# Fitting a minibinder to a cupin surface

Picture a stretch of beta sheet bordered by loops, with aromatic side chains lying among charged ones. This is the surface our binder covers on a cupin domain-containing protein from Martelella alba.

The target sequence: MLLMSEAEGEMTAMRAWFRDGTVTHWHSHPRGQLLVALSGAGRACCEGGTVIALAPGDALWFPPGNRHWHGAAEGSDFSYISVQQVEDGAYVRWMEPVGQAKNEEPPR

Our starting binder, 77 residues long: MSRKSKMFLEAAGLPPEEYDLSDSQVQKILDVAREMLKDFPGAVVEQAFDKKKKEVAIRLTRDGKEDVREYPFSAFN

The binder's first helix and the loop after it meet target Met4, Glu6, His25, Tyr91 and Trp94, while its sheet lies against target Arg15, Trp17 and Arg19. Every structure and outcome you meet here is computed, and none is measured. All mutations are in the binder, and each mutant is compared with the current lead, initially the starting design.

## 1. Glu46→Asn/Glu70→Trp

According to the prediction, Glu46→Asn/Glu70→Trp binds far worse than the starting design. In the binder's first strand, Glu46 rests on target Trp17 and forms a salt bridge with target Arg15. In its third strand, Glu70 pairs with target Arg19. The mutant has no reliable docked position, plausibly because neither new side chain offers those arginines a negative charge.

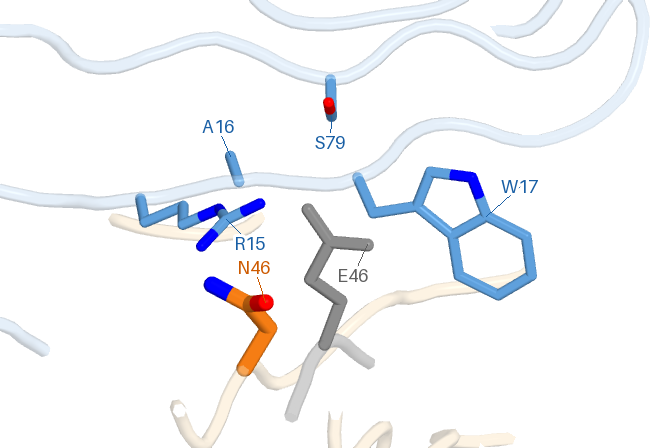
Glu46→Asn beside target Arg15 and Trp17, with the old side chain gray, the new one orange and target residues blue. Dashes in these pictures mark polar contacts in a single prediction; the text counts only contacts that most of the models share.

## 2. Val32→Ala/Gln47→Tyr

Adding Val32→Ala/Gln47→Tyr should make binding tighter. Binder position 32, in the second helix, has no lasting contact with the target either way, and position 47, in the first strand, only grazes target Trp17 as glutamine or tyrosine. The contacts don't explain the gain, but this pair becomes the current lead.

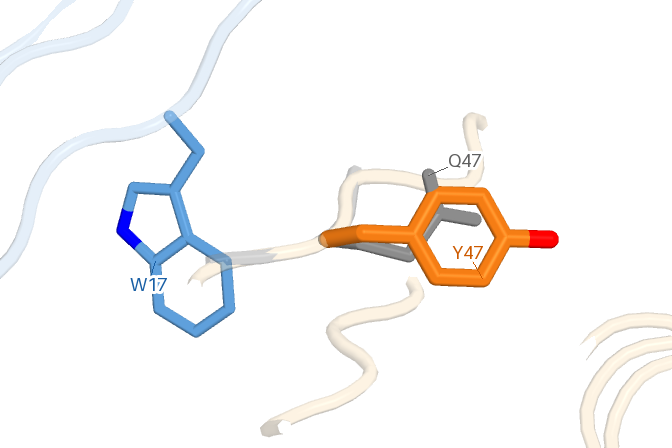
Gln47→Tyr near target Trp17.

## 3. Ala12→Leu/Val68→Gln

Here's the deal with Ala12→Leu/Val68→Gln: predicted binding is much weaker. Ala12, in the binder's first helix, brushes target Ala16 and Phe18, and leucine extends that light touch to target Arg15 and Tyr80. In the third strand, Val68 skims target Trp17 and Arg19, whereas glutamine settles against Trp17. Perhaps the larger side chains crowd the fit. Touching more of the target is evidently no guarantee, and we keep the current lead.

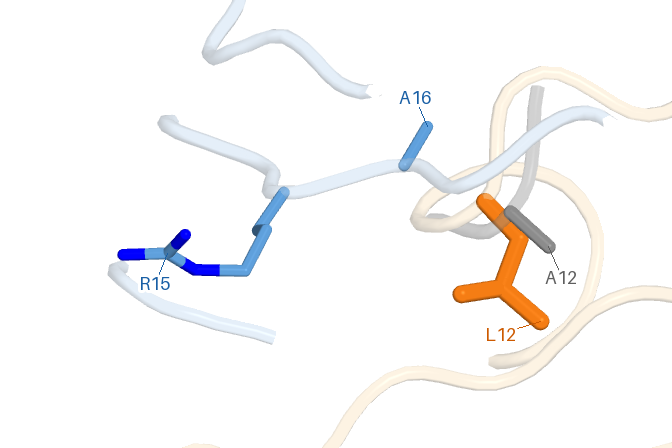
Ala12→Leu beside target Arg15 and Ala16.

## 4. Met7→Ile/Gly13→Val

The prediction puts Met7→Ile/Gly13→Val far behind the current lead. Binder Met7 lies against target Met4 from the first helix. Just past that helix, Gly13 sits close to target Ala16, Phe18, Thr24, Tyr80 and Trp94. The mutant's placement is too uncertain to read contacts from. Valine may not fit where glycine does, though isoleucine, branched near the backbone, could also disturb the helix.

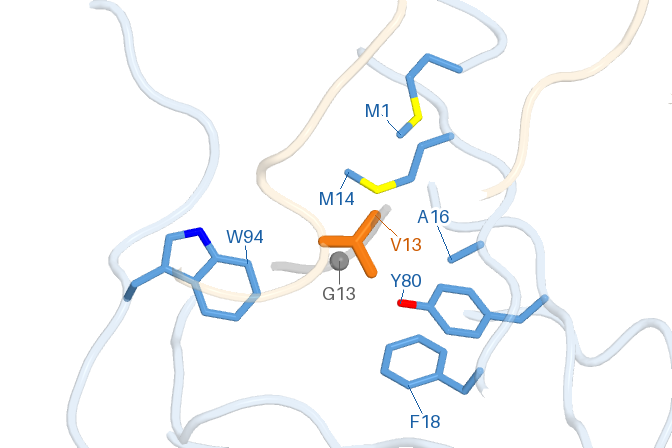
Gly13→Val among target residues including Phe18, Tyr80 and Trp94.

## 5. Glu46→Gln/Arg59→Gln

With Glu46→Gln/Arg59→Gln, we expect binding to weaken sharply, and no convincing complex emerges. Glutamine keeps the shape of binder Glu46 but lacks the charge that pairs with target Arg15. It also shortens Arg59, which lies on target Trp17 from the binder's second strand. Charge at 46 is a suspect again, but either change could be responsible.

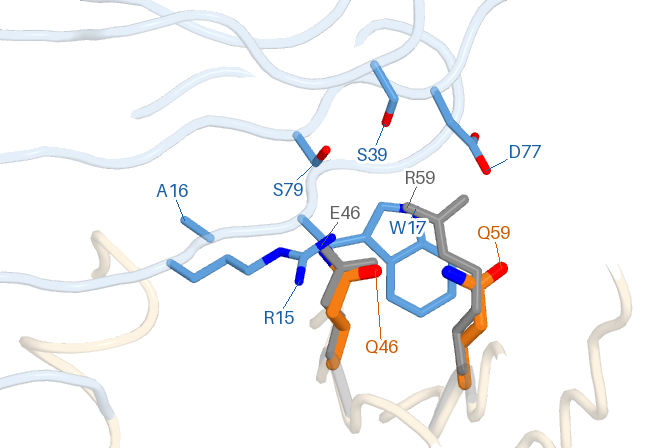
Glu46→Gln/Arg59→Gln near target Arg15, Trp17 and Asp77.

## 6. Pro15→Lys/Tyr47→Leu

For Pro15→Lys/Tyr47→Leu, the computed verdict is much poorer binding. Lysine still meets target His25 and Trp94, as the binder's loop proline does, and leucine still grazes target Trp17. But things shift elsewhere. Binder Met7 and Phe8 gain contacts, while binder Glu10 loses its hydrogen bond to target Tyr91 and binder Leu14 leaves target Phe18. Proline's rigid ring may be helping to hold the loop and neighbouring helix in place.

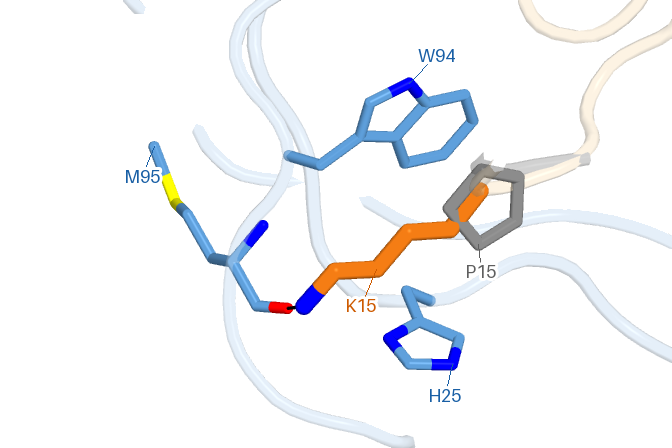
Pro15→Lys beside target His25 and Trp94.

## 7. Met7→Gln/Glu46→His

According to the prediction, Met7→Gln/Glu46→His binds far less well than the current lead. Glutamine stays against target Met4, although it is a more polar partner than methionine. Histidine stays against target Arg15 and Trp17, but the salt bridge is gone, and binder Leu14 again leaves target Phe18. This suggests that filling the space at 46 cannot replace the charge, with the caveat that position 7 changes too.

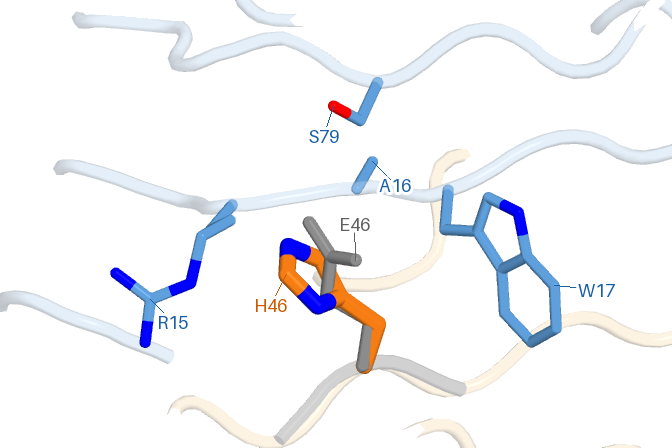
Glu46→His beside target Arg15 and Trp17.

## 8. Glu10→Lys/Ala11→Phe

Introducing Glu10→Lys/Ala11→Phe should cost a great deal of affinity. Both sit in the binder's first helix, where Glu10 hydrogen-bonds to target Tyr91 and Trp94, and Ala11 nestles against target Met1 and Met14. Lysine cannot accept those hydrogen bonds, and phenylalanine needs much more room than alanine. Either could explain why this mutant finds no dependable position on the target.

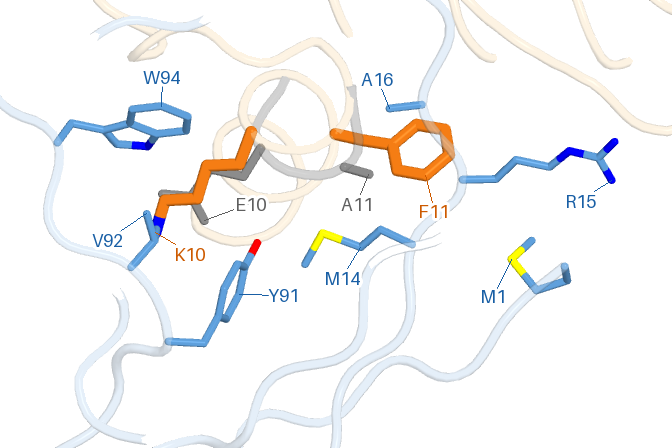
Glu10→Lys/Ala11→Phe among target residues including Met1, Met14, Tyr91 and Trp94.

## 9. Tyr47→Leu/Glu70→Asp

Here's the story with Tyr47→Leu/Glu70→Asp: it is predicted to bind better. Aspartate keeps the salt bridge to target Arg19 on a shorter side chain, and leucine, like tyrosine, just skims target Trp17. The binder's first helix gains packing, with Arg3 on target Glu6, Lys4 on target Met4 and Met7 on target Thr12. The shorter acid may seat the binder a little differently, though we cannot separate the two mutations.

Notice that binder Leu14 leaves target Phe18 here as well, so that contact seems dispensable. Leu47 is also tolerated, which points toward Lys15 as the trouble in mutant 6. This pair becomes the current lead.

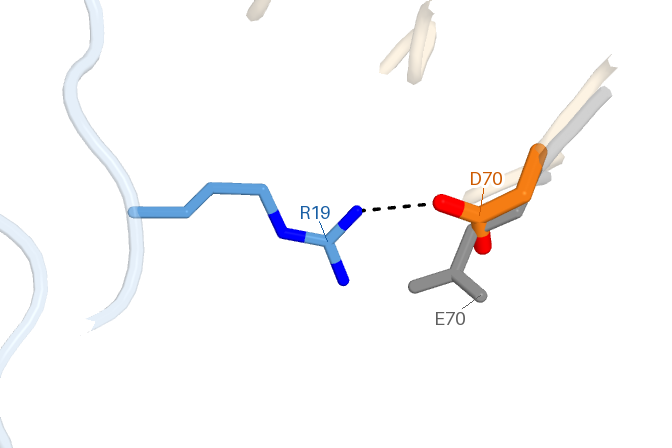
Glu70→Asp beside target Arg19.

## 10. Gln27→Met/Leu47→Tyr

The prediction has Gln27→Met/Leu47→Tyr binding better than the current lead. Binder position 27, in the second helix, makes no persistent target contact before or after, and the restored tyrosine only brushes target Trp17. An effect within the binder's own fold is possible, but the contacts leave the gain unexplained. We carry both mutations forward.

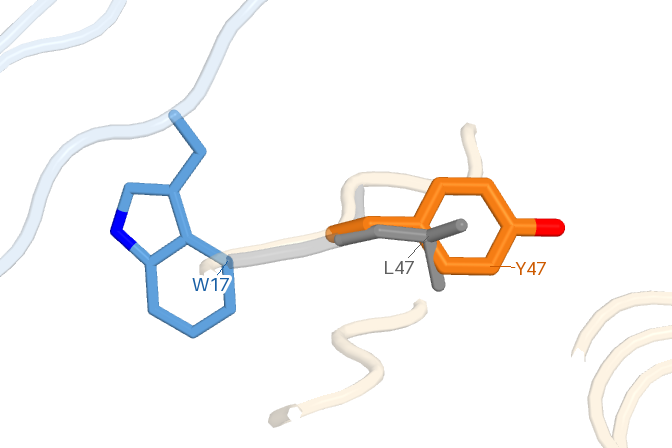
Leu47→Tyr near target Trp17.

## 11. Gly13→Ile/Pro15→Val

Adding Gly13→Ile/Pro15→Val should make binding far weaker. In the current lead, binder Gly13 makes a backbone-to-backbone hydrogen bond with target His25, while Pro15 rests on target His25 and Trp94. The mutant cannot be placed with confidence. Glycine permits unusual backbone angles and proline restricts them, so replacing both may undo the shape of this loop.

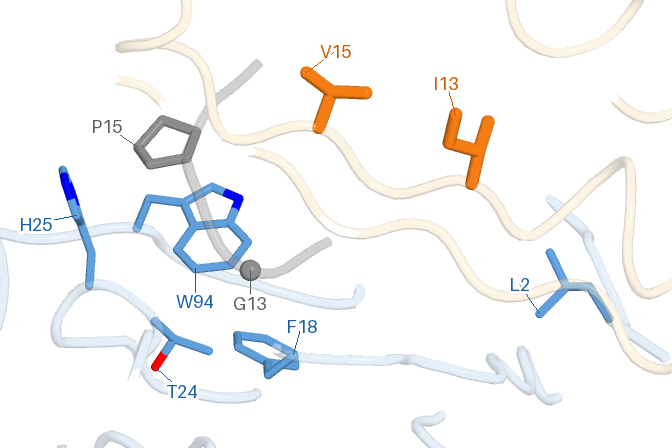
Gly13→Ile/Pro15→Val laid onto the earlier design's pose, near target Thr24, His25 and Trp94.

## 12. Gly13→Tyr/Arg59→Met

As for Gly13→Tyr/Arg59→Met, modelled binding falls steeply, again without a trustworthy arrangement of the two chains. Tyrosine puts a large ring where the binder's backbone approaches target His25. Methionine could in principle cover target Trp17, but lacks arginine's positive charge, which suits an aromatic face. Valine, isoleucine and tyrosine at 13 now all accompany this kind of result, hinting that there is little room for a side chain.

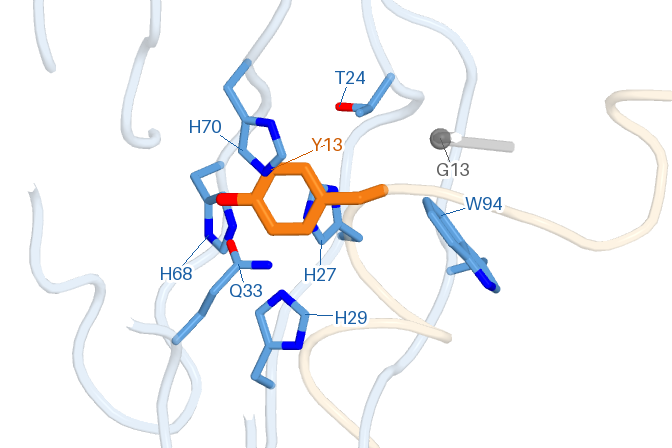
Gly13→Tyr laid onto the earlier design's pose, among target residues including Thr24, His27 and Trp94.

## 13. Lys4→Ala/Phe8→Met

According to the prediction, Lys4→Ala/Phe8→Met binds worse than the current lead, though the drop is milder than the others we have seen. In the binder's first helix, Lys4 leans on target Met4, and the shorter alanine loses that contact. Position 8 has no regular target partner with either residue. Lost packing is a reasonable explanation, though Phe8 might also support the binder's fold.

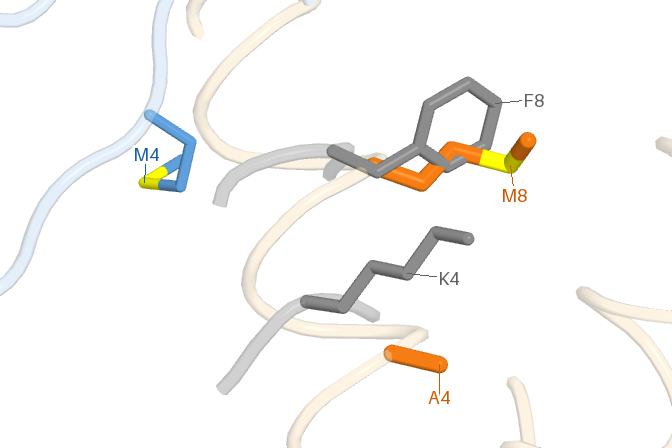
Lys4→Ala/Phe8→Met with target Met4.

## 14. Glu18→Asp/Arg59→Glu

Bringing in Glu18→Asp/Arg59→Glu should loosen binding greatly. In the binder's loop, Glu18 lies against target His25, and aspartate hydrogen-bonds to it instead. Glutamate at 59 still covers target Trp17, but it reverses the charge near target Asp77, which forms a salt bridge with Arg59 in the starting design. Repulsion is plausible, although the change at 18 may matter too.

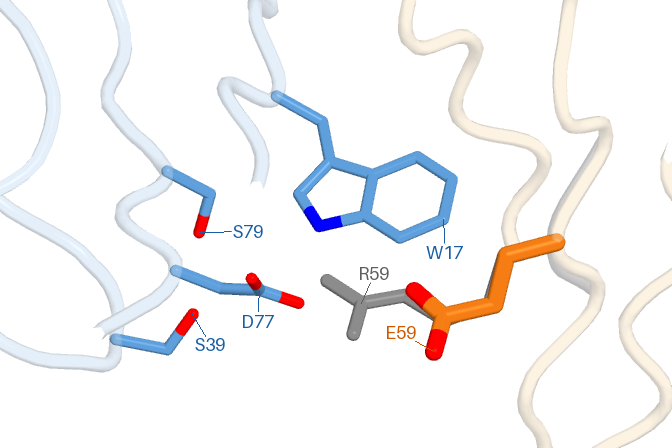
Arg59→Glu beside target Trp17 and Asp77.

## 15. Glu46→Tyr/Ala48→Leu

Here's how Glu46→Tyr/Ala48→Leu comes out: predicted binding is far poorer. Both enlarge side chains on the binder's first strand. Tyrosine keeps touching target Arg15 and Trp17 and adds Ala16 and Ser79, but gives up the salt bridge. Leucine adds target Phe18 to alanine's partners, Trp17 and Arg19. Meanwhile binder Ala57 leaves target Arg19, and binder Leu14 leaves target Thr24. The extra bulk may prop the surfaces apart, on top of the lost charge.

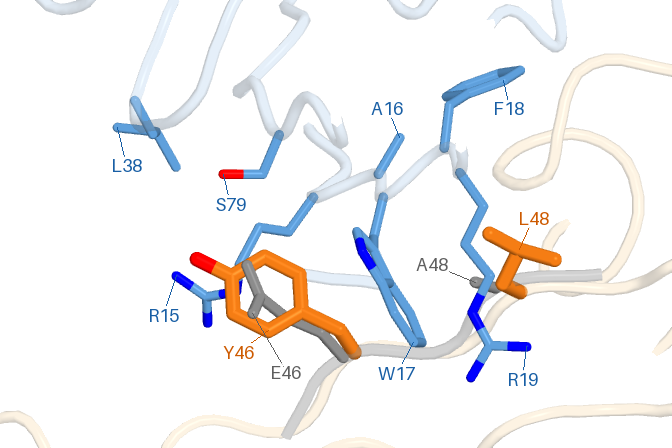
Glu46→Tyr/Ala48→Leu among target residues including Arg15, Trp17, Phe18 and Arg19.

## 16. Glu18→Asp/Tyr47→Phe

The prediction leaves Glu18→Asp/Tyr47→Phe well below the current lead, a large loss. Aspartate again hydrogen-bonds to target His25, and phenylalanine grazes target Trp17 as tyrosine does. Binder Ala11 and Leu14 gain packing, but binder Gly13 loses its backbone bond to His25, Arg3 its packing on target Glu6, and Met7 its contact with target Tyr91. Both mutants carrying Asp18 fare badly, so the shorter acid may pull the loop out of position, though neither tests it alone.

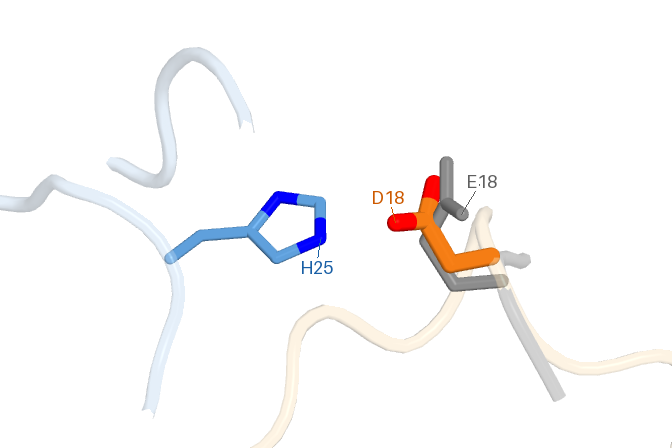
Glu18→Asp beside target His25.

## What this target wants

The best design overall is mutant 10, which carries Gln27→Met/Val32→Ala/Gln47→Tyr/Glu70→Asp. It is predicted to bind far better than the starting design, with a confidently modelled interface.

Its sequence: MSRKSKMFLEAAGLPPEEYDLSDSQVMKILDAAREMLKDFPGAVVEYAFDKKKKEVAIRLTRDGKEDVRDYPFSAFN

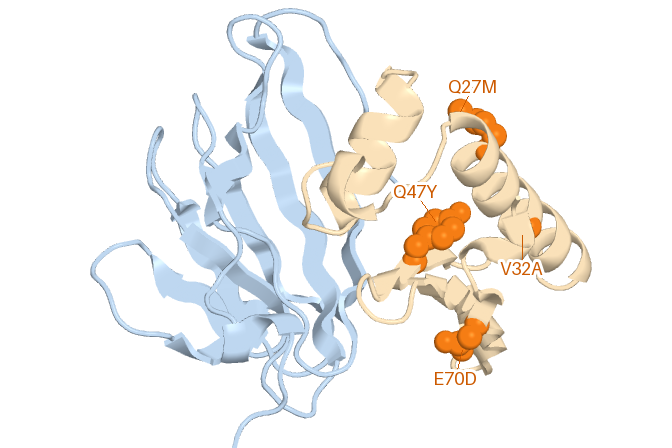
The final complex, with the target pale blue, the binder pale orange and the side chains that differ from the start as orange spheres.

Because the mutations come in pairs, these preferences are inferences. On the binder's sheet, the predictions favor an acid for each of two target arginines: Glu46 for Arg15, and Asp70 for Arg19, where glutamate also forms the bridge. Around target Trp17, they favor small Ala48 and Ala57 alongside the long, positive Arg59.

On the binder's first helix, they favor Arg3 pairing with target Glu6, the long chains of Lys4 and Met7 against target Met4, and Glu10 accepting hydrogen bonds from target Tyr91 and Trp94. Positions 11 and 12 appear best kept small. In the binder's loop, Gly13, Leu14, Pro15 and Glu18 gather around target His25, with the proline also resting on target Trp94.

The predictions argue against removing the charge at binder position 46, replacing Gly13, Pro15 or Arg59, shortening Glu18, or adding bulk where the surfaces already meet. What they favor is keeping those contacts, changing a charged partner only conservatively, and exploring positions such as 27, 32 and 47, which touch the target little or not at all.